A phenylalanine on a short helix, with a pair of glycines nearby, marked the site on this target, a phage tail assembly chaperone from Ktedonobacterales. The binder was a nanobody, numbered here sequentially rather than by an antibody scheme. All structures and binding effects were predicted, not measured, and may be mistaken.

Target sequence: MSWQIIHRVLGLALVDTTFWQALQNDPRTALREGGFQLTEKEQEAFCNLPRNNLSELSQQLLESLPAE

Starting nanobody: QVQLQESGGGLVQAGGSLRLSCAASGHTSSIYAIGWFRQAPGKEREFVGAIFIVADSTSYADSVKDRFTISRDNAKNTVYLEMNNLKPEDTAVYYCAARLSYGRGMGRPENYNYWGQGTQVTVSS

Co-folded model of the target and the binder:
């Protein structure tokens, strides 16, 4: 379930600059206010990984989270 | 550029059920979220719940959680509010509203760009 939600987060960040900036600055609030229902582990990944570049964030999420 | 029209309101006995519809037309591909609000006489407009199109999720006010369900039919550009176990306290004019972009404050009416005209729901004891 979680990877479909993560893909929706990344998709929105790609096309909505306001959301991307919010995700960069306060990822927990941005995810909550965007309606994204992620697990605590997934939210922590967004908080703990570099967020300067959407492509790099996407790659690091793939490396950091389980494939399940 | 978005038009919303509520329907399905009416008179229902306590304990009953009712389904409201919110039909969207115009530039509907831009809708980020549809929220439901209600306003009882002499009270402020109150958040009921919302459906987030991109996140594909719903959120509800605590007072209606477990009794109300929001869903949508993409083919008809329509969002539904299914209300079960209705109480006299649910009596209000129900509004749907649309917002076009990400933003904070999903429960704040001032953050929604387009509004329907409202539909009356009356729950008798």
């Amino acid at each position: 379930m979680s990877w479909q939600i993560i893909h929706r987060v990344l998709g929105l960040a790609l096309v909505d600059t306001t959301f991307w900036q919010a995700l960069q600055n306060d990822p927990r609030t941005a995810l909550r206010e965007g309606g994204f229902q992620l697990t605590e582990k997934e939210q922590e990944a967004f908080c703990n990984l570099p967020r300067n570049n959407l492509s790099e964030l996407s790659q690091q999420l793939l490396e950091s989270l389980p494939a399940e | 550029q978005v038009q919303l029209q509520e329907s399905g309101g009416g008179l229902v006995q306590a304990g009953g059920s009712l389904r409201l519809s919110c039909a969207a037309s115009g530039h509907t591909s831009s809708i980020y979220a549809i929220g439901w609000f209600r306003q009882a006489p002499g009270k402020e407009r109150e958040f009921v719940g919302a459906i987030f199109i991109v996140a594909d999720s719903t959120s509800y006010a605590d007072s209606v959680k477990d009794r109300f369900t929001i869903s949508r039919d993409n083919a008809k550009n329509t969002v539904y509010l299914e209300m079960n176990n209705l109480k006299p306290e649910d009596t209000a004019v129900y509004y749907c509203a649309a917002r076009l972009s990400y933003g904070r404050g999903m429960g704040r009416p001032e953050n929604y760009n387009y509004w329907g005209q409202g539909t009356q729901v009356t729950v008798s004891s």

## Design 1: Y102E and R104Q

In the binder's CDR3, Y102 lay against target T18, F19, A22, A30, E33 and G34, its backbone hydrogen-bonded to D16, while R104 rested on target T29 and E33. The predicted consequence of Y102E with R104Q was a loss of binding. No reliable pose emerged, and neither substitution could be blamed alone.

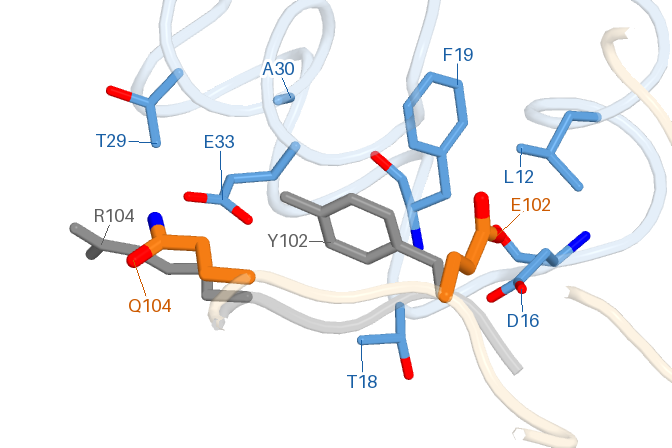
Y102E and R104Q laid onto the earlier pose near target F19, T29 and E33, with old side chains gray, new ones orange and target residues blue. Each close-up shows one of several predicted models, with close polar atoms joined by dashes; only those that persist from model to model count as bonds in the text.

## Design 2: Y102I

Y102I changed only the tyrosine covering the target's F19 patch. The computed verdict was that binding worsened against the starting design, still the current lead. The pose was uncertain, but a branched aliphatic group probably could not replace a broad ring.

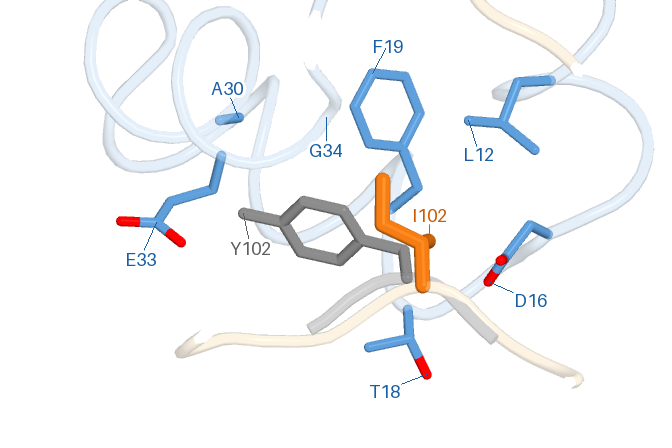
Y102I with target D16, F19, A30 and G34.

## Design 3: R104L

R104L replaced the binder arginine lying on target T29 and E33. With leucine there, the nanobody was predicted to bind more tightly, and it became the current lead. L104 touched only E33. Binder Y32 gained packing against target G34, while Y102 let go of target D16 and T18. These contacts did not readily explain the gain.

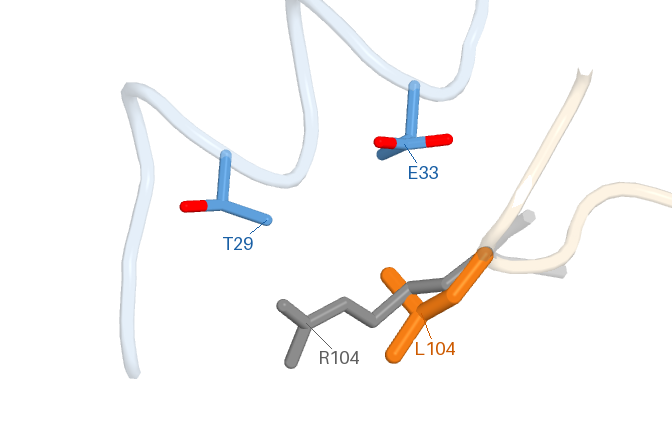
R104L beside target T29 and E33.

## Design 4: D56T

D56T removed a CDR2 aspartate that leaned on target R8 and formed a salt bridge with it. With threonine in place, the target was modelled as less well engaged than by the current lead. There was no dependable pose; perhaps threonine offered R8 neither a complementary charge nor enough reach.

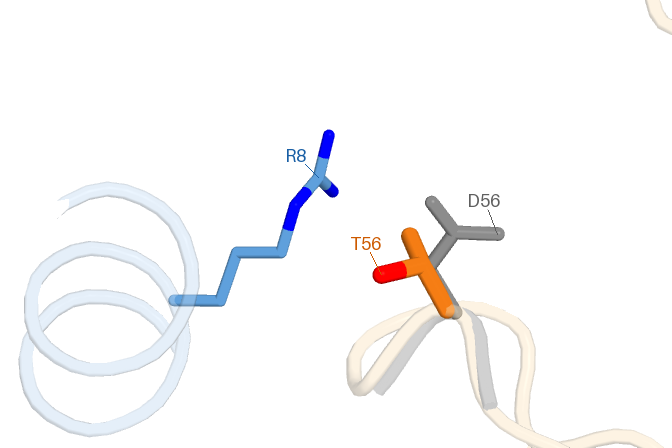
D56T beside target R8.

## Design 5: F52W

F52W enlarged the CDR2 ring covering target G34 and G35. The predicted verdict was favorable, and the substitution was kept. W52 still covered the glycines and added hydrogen bonding to the backbone of target E33 and G34, plausibly the benefit of the indole NH. Binder V54 now reached target R8, and Y102 recovered D16 and T18, although binder Y32 lost its hold on G34 and T58 its backbone bond to target Q37.

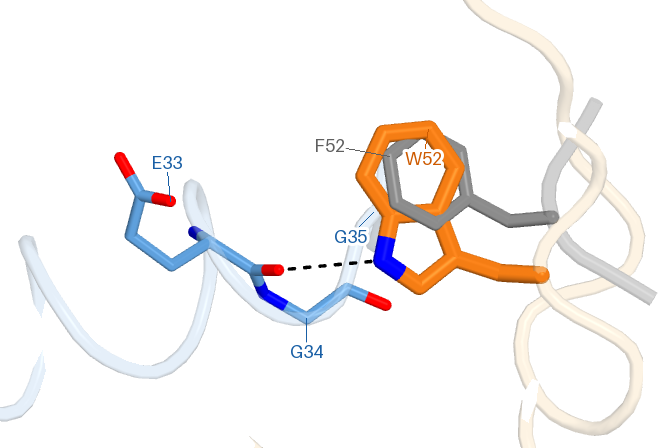
F52W with target E33, G34 and G35.

## Design 6: R108L

R108L altered a CDR3 arginine with no lasting target contact. The variant was expected to roughly match the affinity of the current lead, and was not kept. Leucine made no stable contact either, suggesting a position outside the interface.

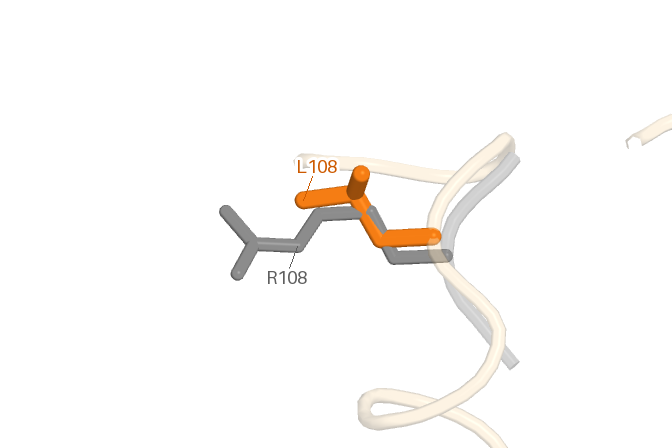
R108L, with no target residue close enough to draw.

## Design 7: S57I and S101N

S57I replaced a CDR2 serine hydrogen-bonded to the backbone of target G35, and S101N a CDR3 serine grazing target D16. The computed effect on complex formation was a large loss, with no trustworthy pose. Isoleucine lacks the hydroxyl for that bond, a plausible cause, though S101N could have contributed.

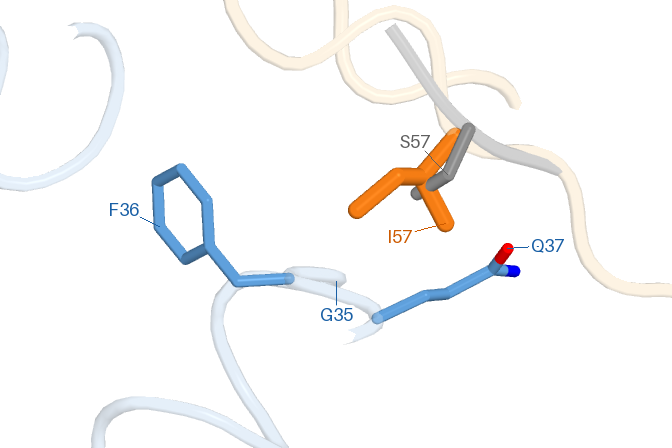
S57I laid onto the earlier pose near target G35, F36 and Q37.

## Design 8: Y102H

Y102H put a smaller, more polar ring where the binder's tyrosine spanned target F19, A22 and A30. Predicted binding worsened sharply relative to the current lead. The complex could not be placed with confidence, but aromatic character alone appeared insufficient.

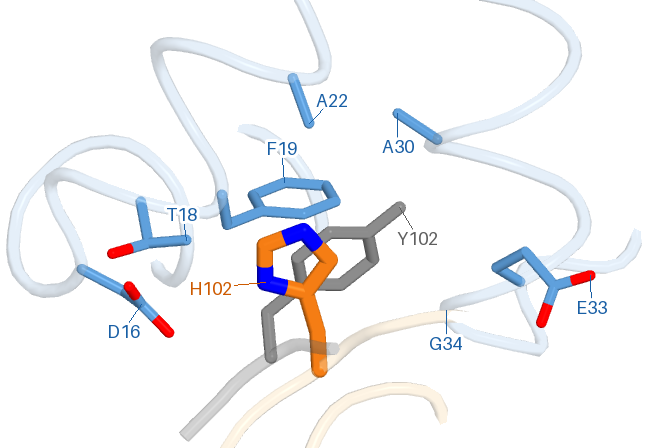
Y102H with target F19, A22, A30 and E33.

## Design 9: D56R

D56R reversed the charge of the binder's salt-bridge partner for target R8. Once arginine was installed, modelled binding was tighter, making this the current lead. R56 packed against R8 despite their like charges, and binder V54 gained target F36. Arginines can stack their guanidinium groups, which may have offset the repulsion.

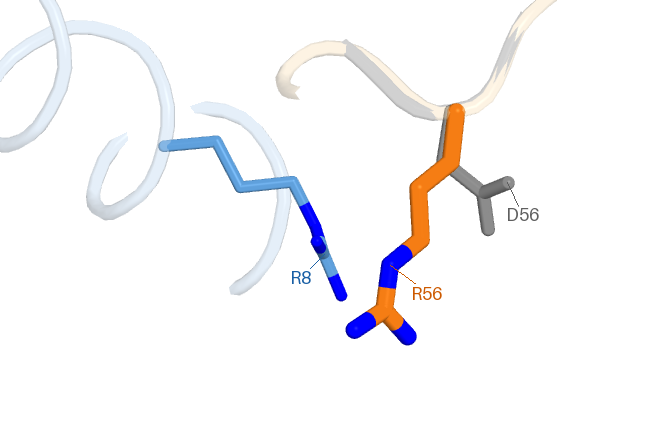
D56R beside target R8.

## Design 10: R56W

R56W exchanged that new arginine, lying along target R8, for an indole. With tryptophan in place, predicted engagement was poorer than for the current lead, so R56 stayed. W56 still touched R8, leaving the loss unexplained by contacts; a flexible chain may simply have fitted better.

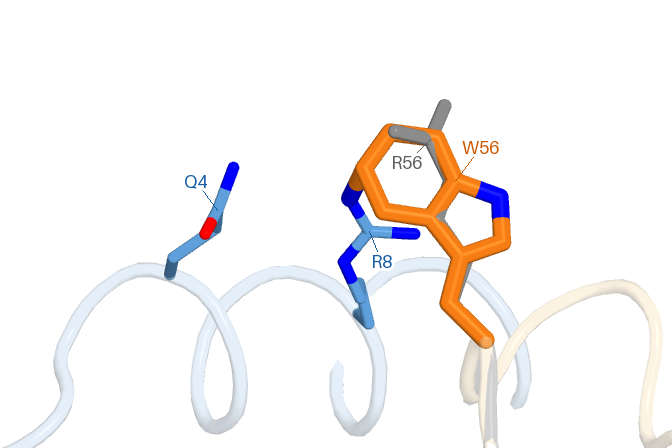
R56W with target Q4 and R8.

## Design 11: Y102M

Y102M offered the target's F19 patch a flexible thioether instead of the binder's tyrosine. Against the current lead, the computed verdict was strongly unfavorable. M102 retained target F19, E33 and G34 but lost T18, A22, A30 and the bond to D16. Binder Y32 also left target L12, and W52 lost its hydrogen bonds, suggesting that the tyrosine had helped seat the other loops.

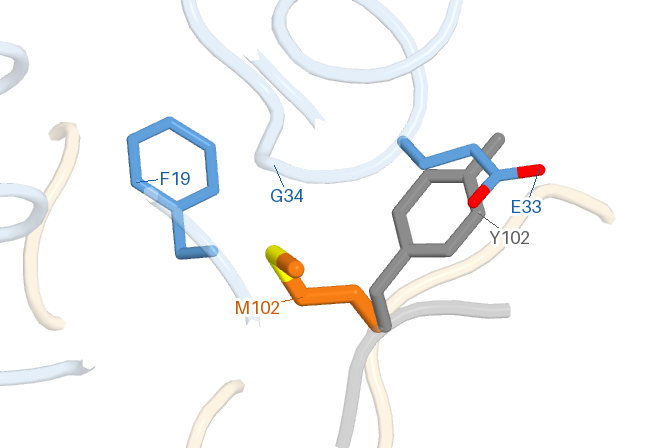
Y102M near target F19, E33 and G34, with the old binder laid onto the new pose.

## Design 12: L104S

L104S shortened the binder leucine resting on target E33. The variant was predicted to keep about the same affinity, and leucine stayed. Serine only brushed E33, so that packing probably mattered little; the earlier gain may have come from removing arginine.

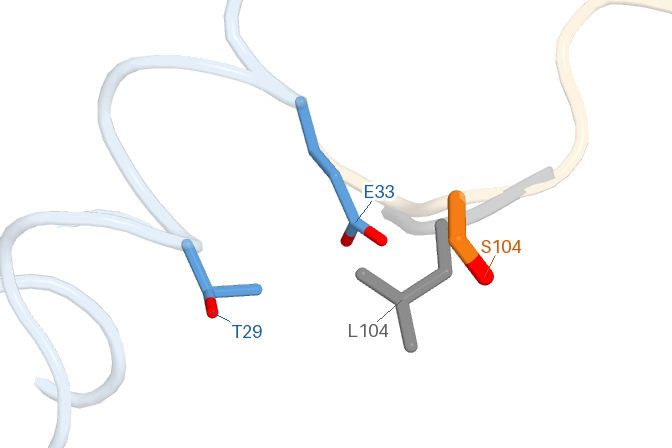
L104S beside target T29 and E33.

## Design 13: Y32F and Y102D

Y32F trimmed the CDR1 tyrosine touching target L12, while Y102D replaced the ring over target F19. The modelled consequence was a large loss of binding against the current lead, without a credible pose. A carboxylate would probably sit badly on a largely apolar patch flanked by target D16 and E33, though the substitutions were not separated.

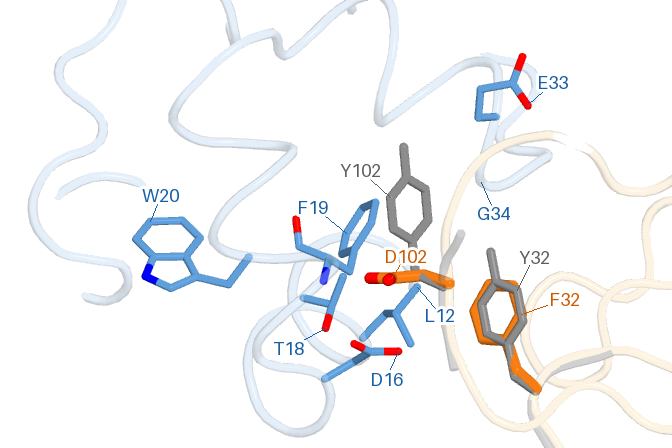
Y102D and Y32F laid onto the earlier pose near target L12, D16, F19 and E33.

## Design 14: V54D and Y102N

V54D put a charge where a CDR2 valine met target R8, L12 and F36, and Y102N put a small amide in place of the ring on target F19. Computed binding fell far below the current lead's, and no pose was convincing. Both substitutions removed apolar surface, so either could have been responsible.

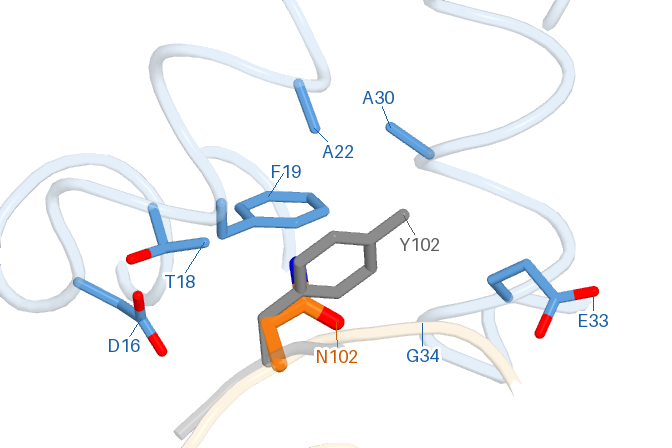
Y102N laid onto the earlier pose near target D16, F19, A22 and A30.

## Design 15: Y32F and M106I

Y32F again changed the binder ring on target L12, now alongside M106I at a CDR3 position lacking consistent contact. With both adopted, the nanobody was predicted to bind more tightly and became the current lead. F32 touched target L12 and G34, I106 grazed target E33, and the backbone of binder G105 bonded to E33, while W52 lost its bond to G34. Closer packing or a resettled CDR3 may have helped, but neither substitution could be credited alone.

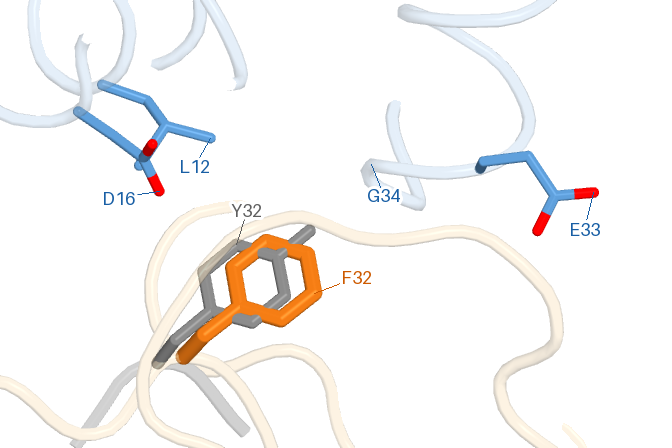
Y32F with target L12, D16, E33 and G34.

## Design 16: G103A

G103A added a methyl to a CDR3 glycine that skimmed target E33. Expected affinity stayed near that of the current lead, and glycine was retained. Alanine made the same marginal contact, apparently adding nothing useful.

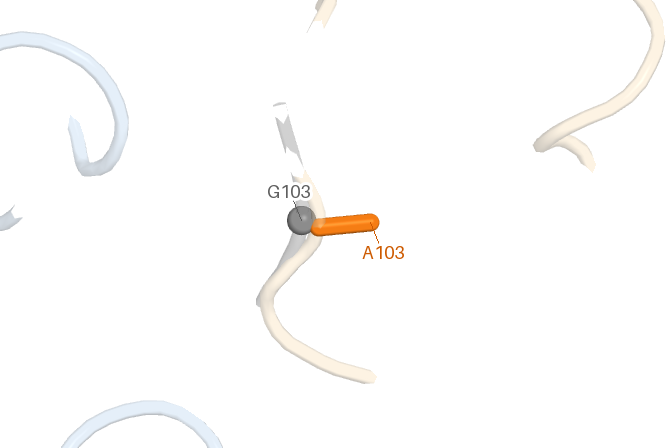
G103A, with no target residue close enough to draw.

## What the predictions favored

The best design was design 15, carrying Y32F, F52W, D56R, R104L and M106I. It was predicted to bind far better than the starting nanobody, with moderate confidence in its interface.

Final nanobody: QVQLQESGGGLVQAGGSLRLSCAASGHTSSIFAIGWFRQAPGKEREFVGAIWIVARSTSYADSVKDRFTISRDNAKNTVYLEMNNLKPEDTAVYYCAARLSYGLGIGRPENYNYWGQGTQVTVSS

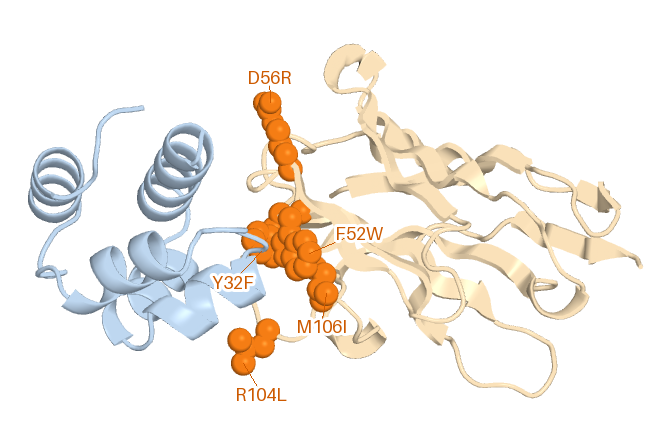
The final complex, with the target pale blue, the binder pale orange and side chains that differ from the start as orange spheres.

Above all, the predictions favored tyrosine at binder position 102, spread over the target's F19 patch; every design replacing it fared worse. They also favored tryptophan at binder 52, covering target G34 and G35 and bonding to nearby backbone. Opposite target R8, arginine at 56 outdid aspartate and tryptophan, and threonine fell below aspartate, so charge pairing alone was a poor guide.

Support for the binder's apolar V54, hydrogen-bonding S57, and F32 with I106 was weaker, since it came from paired substitutions. Leucine and serine served about equally at 104, and the changes at 103 and 108 made little difference. The things to avoid, by these predictions, were smaller, aliphatic or acidic residues at 102 and, more tentatively, a charge at 54 or the loss of the hydroxyl at 57.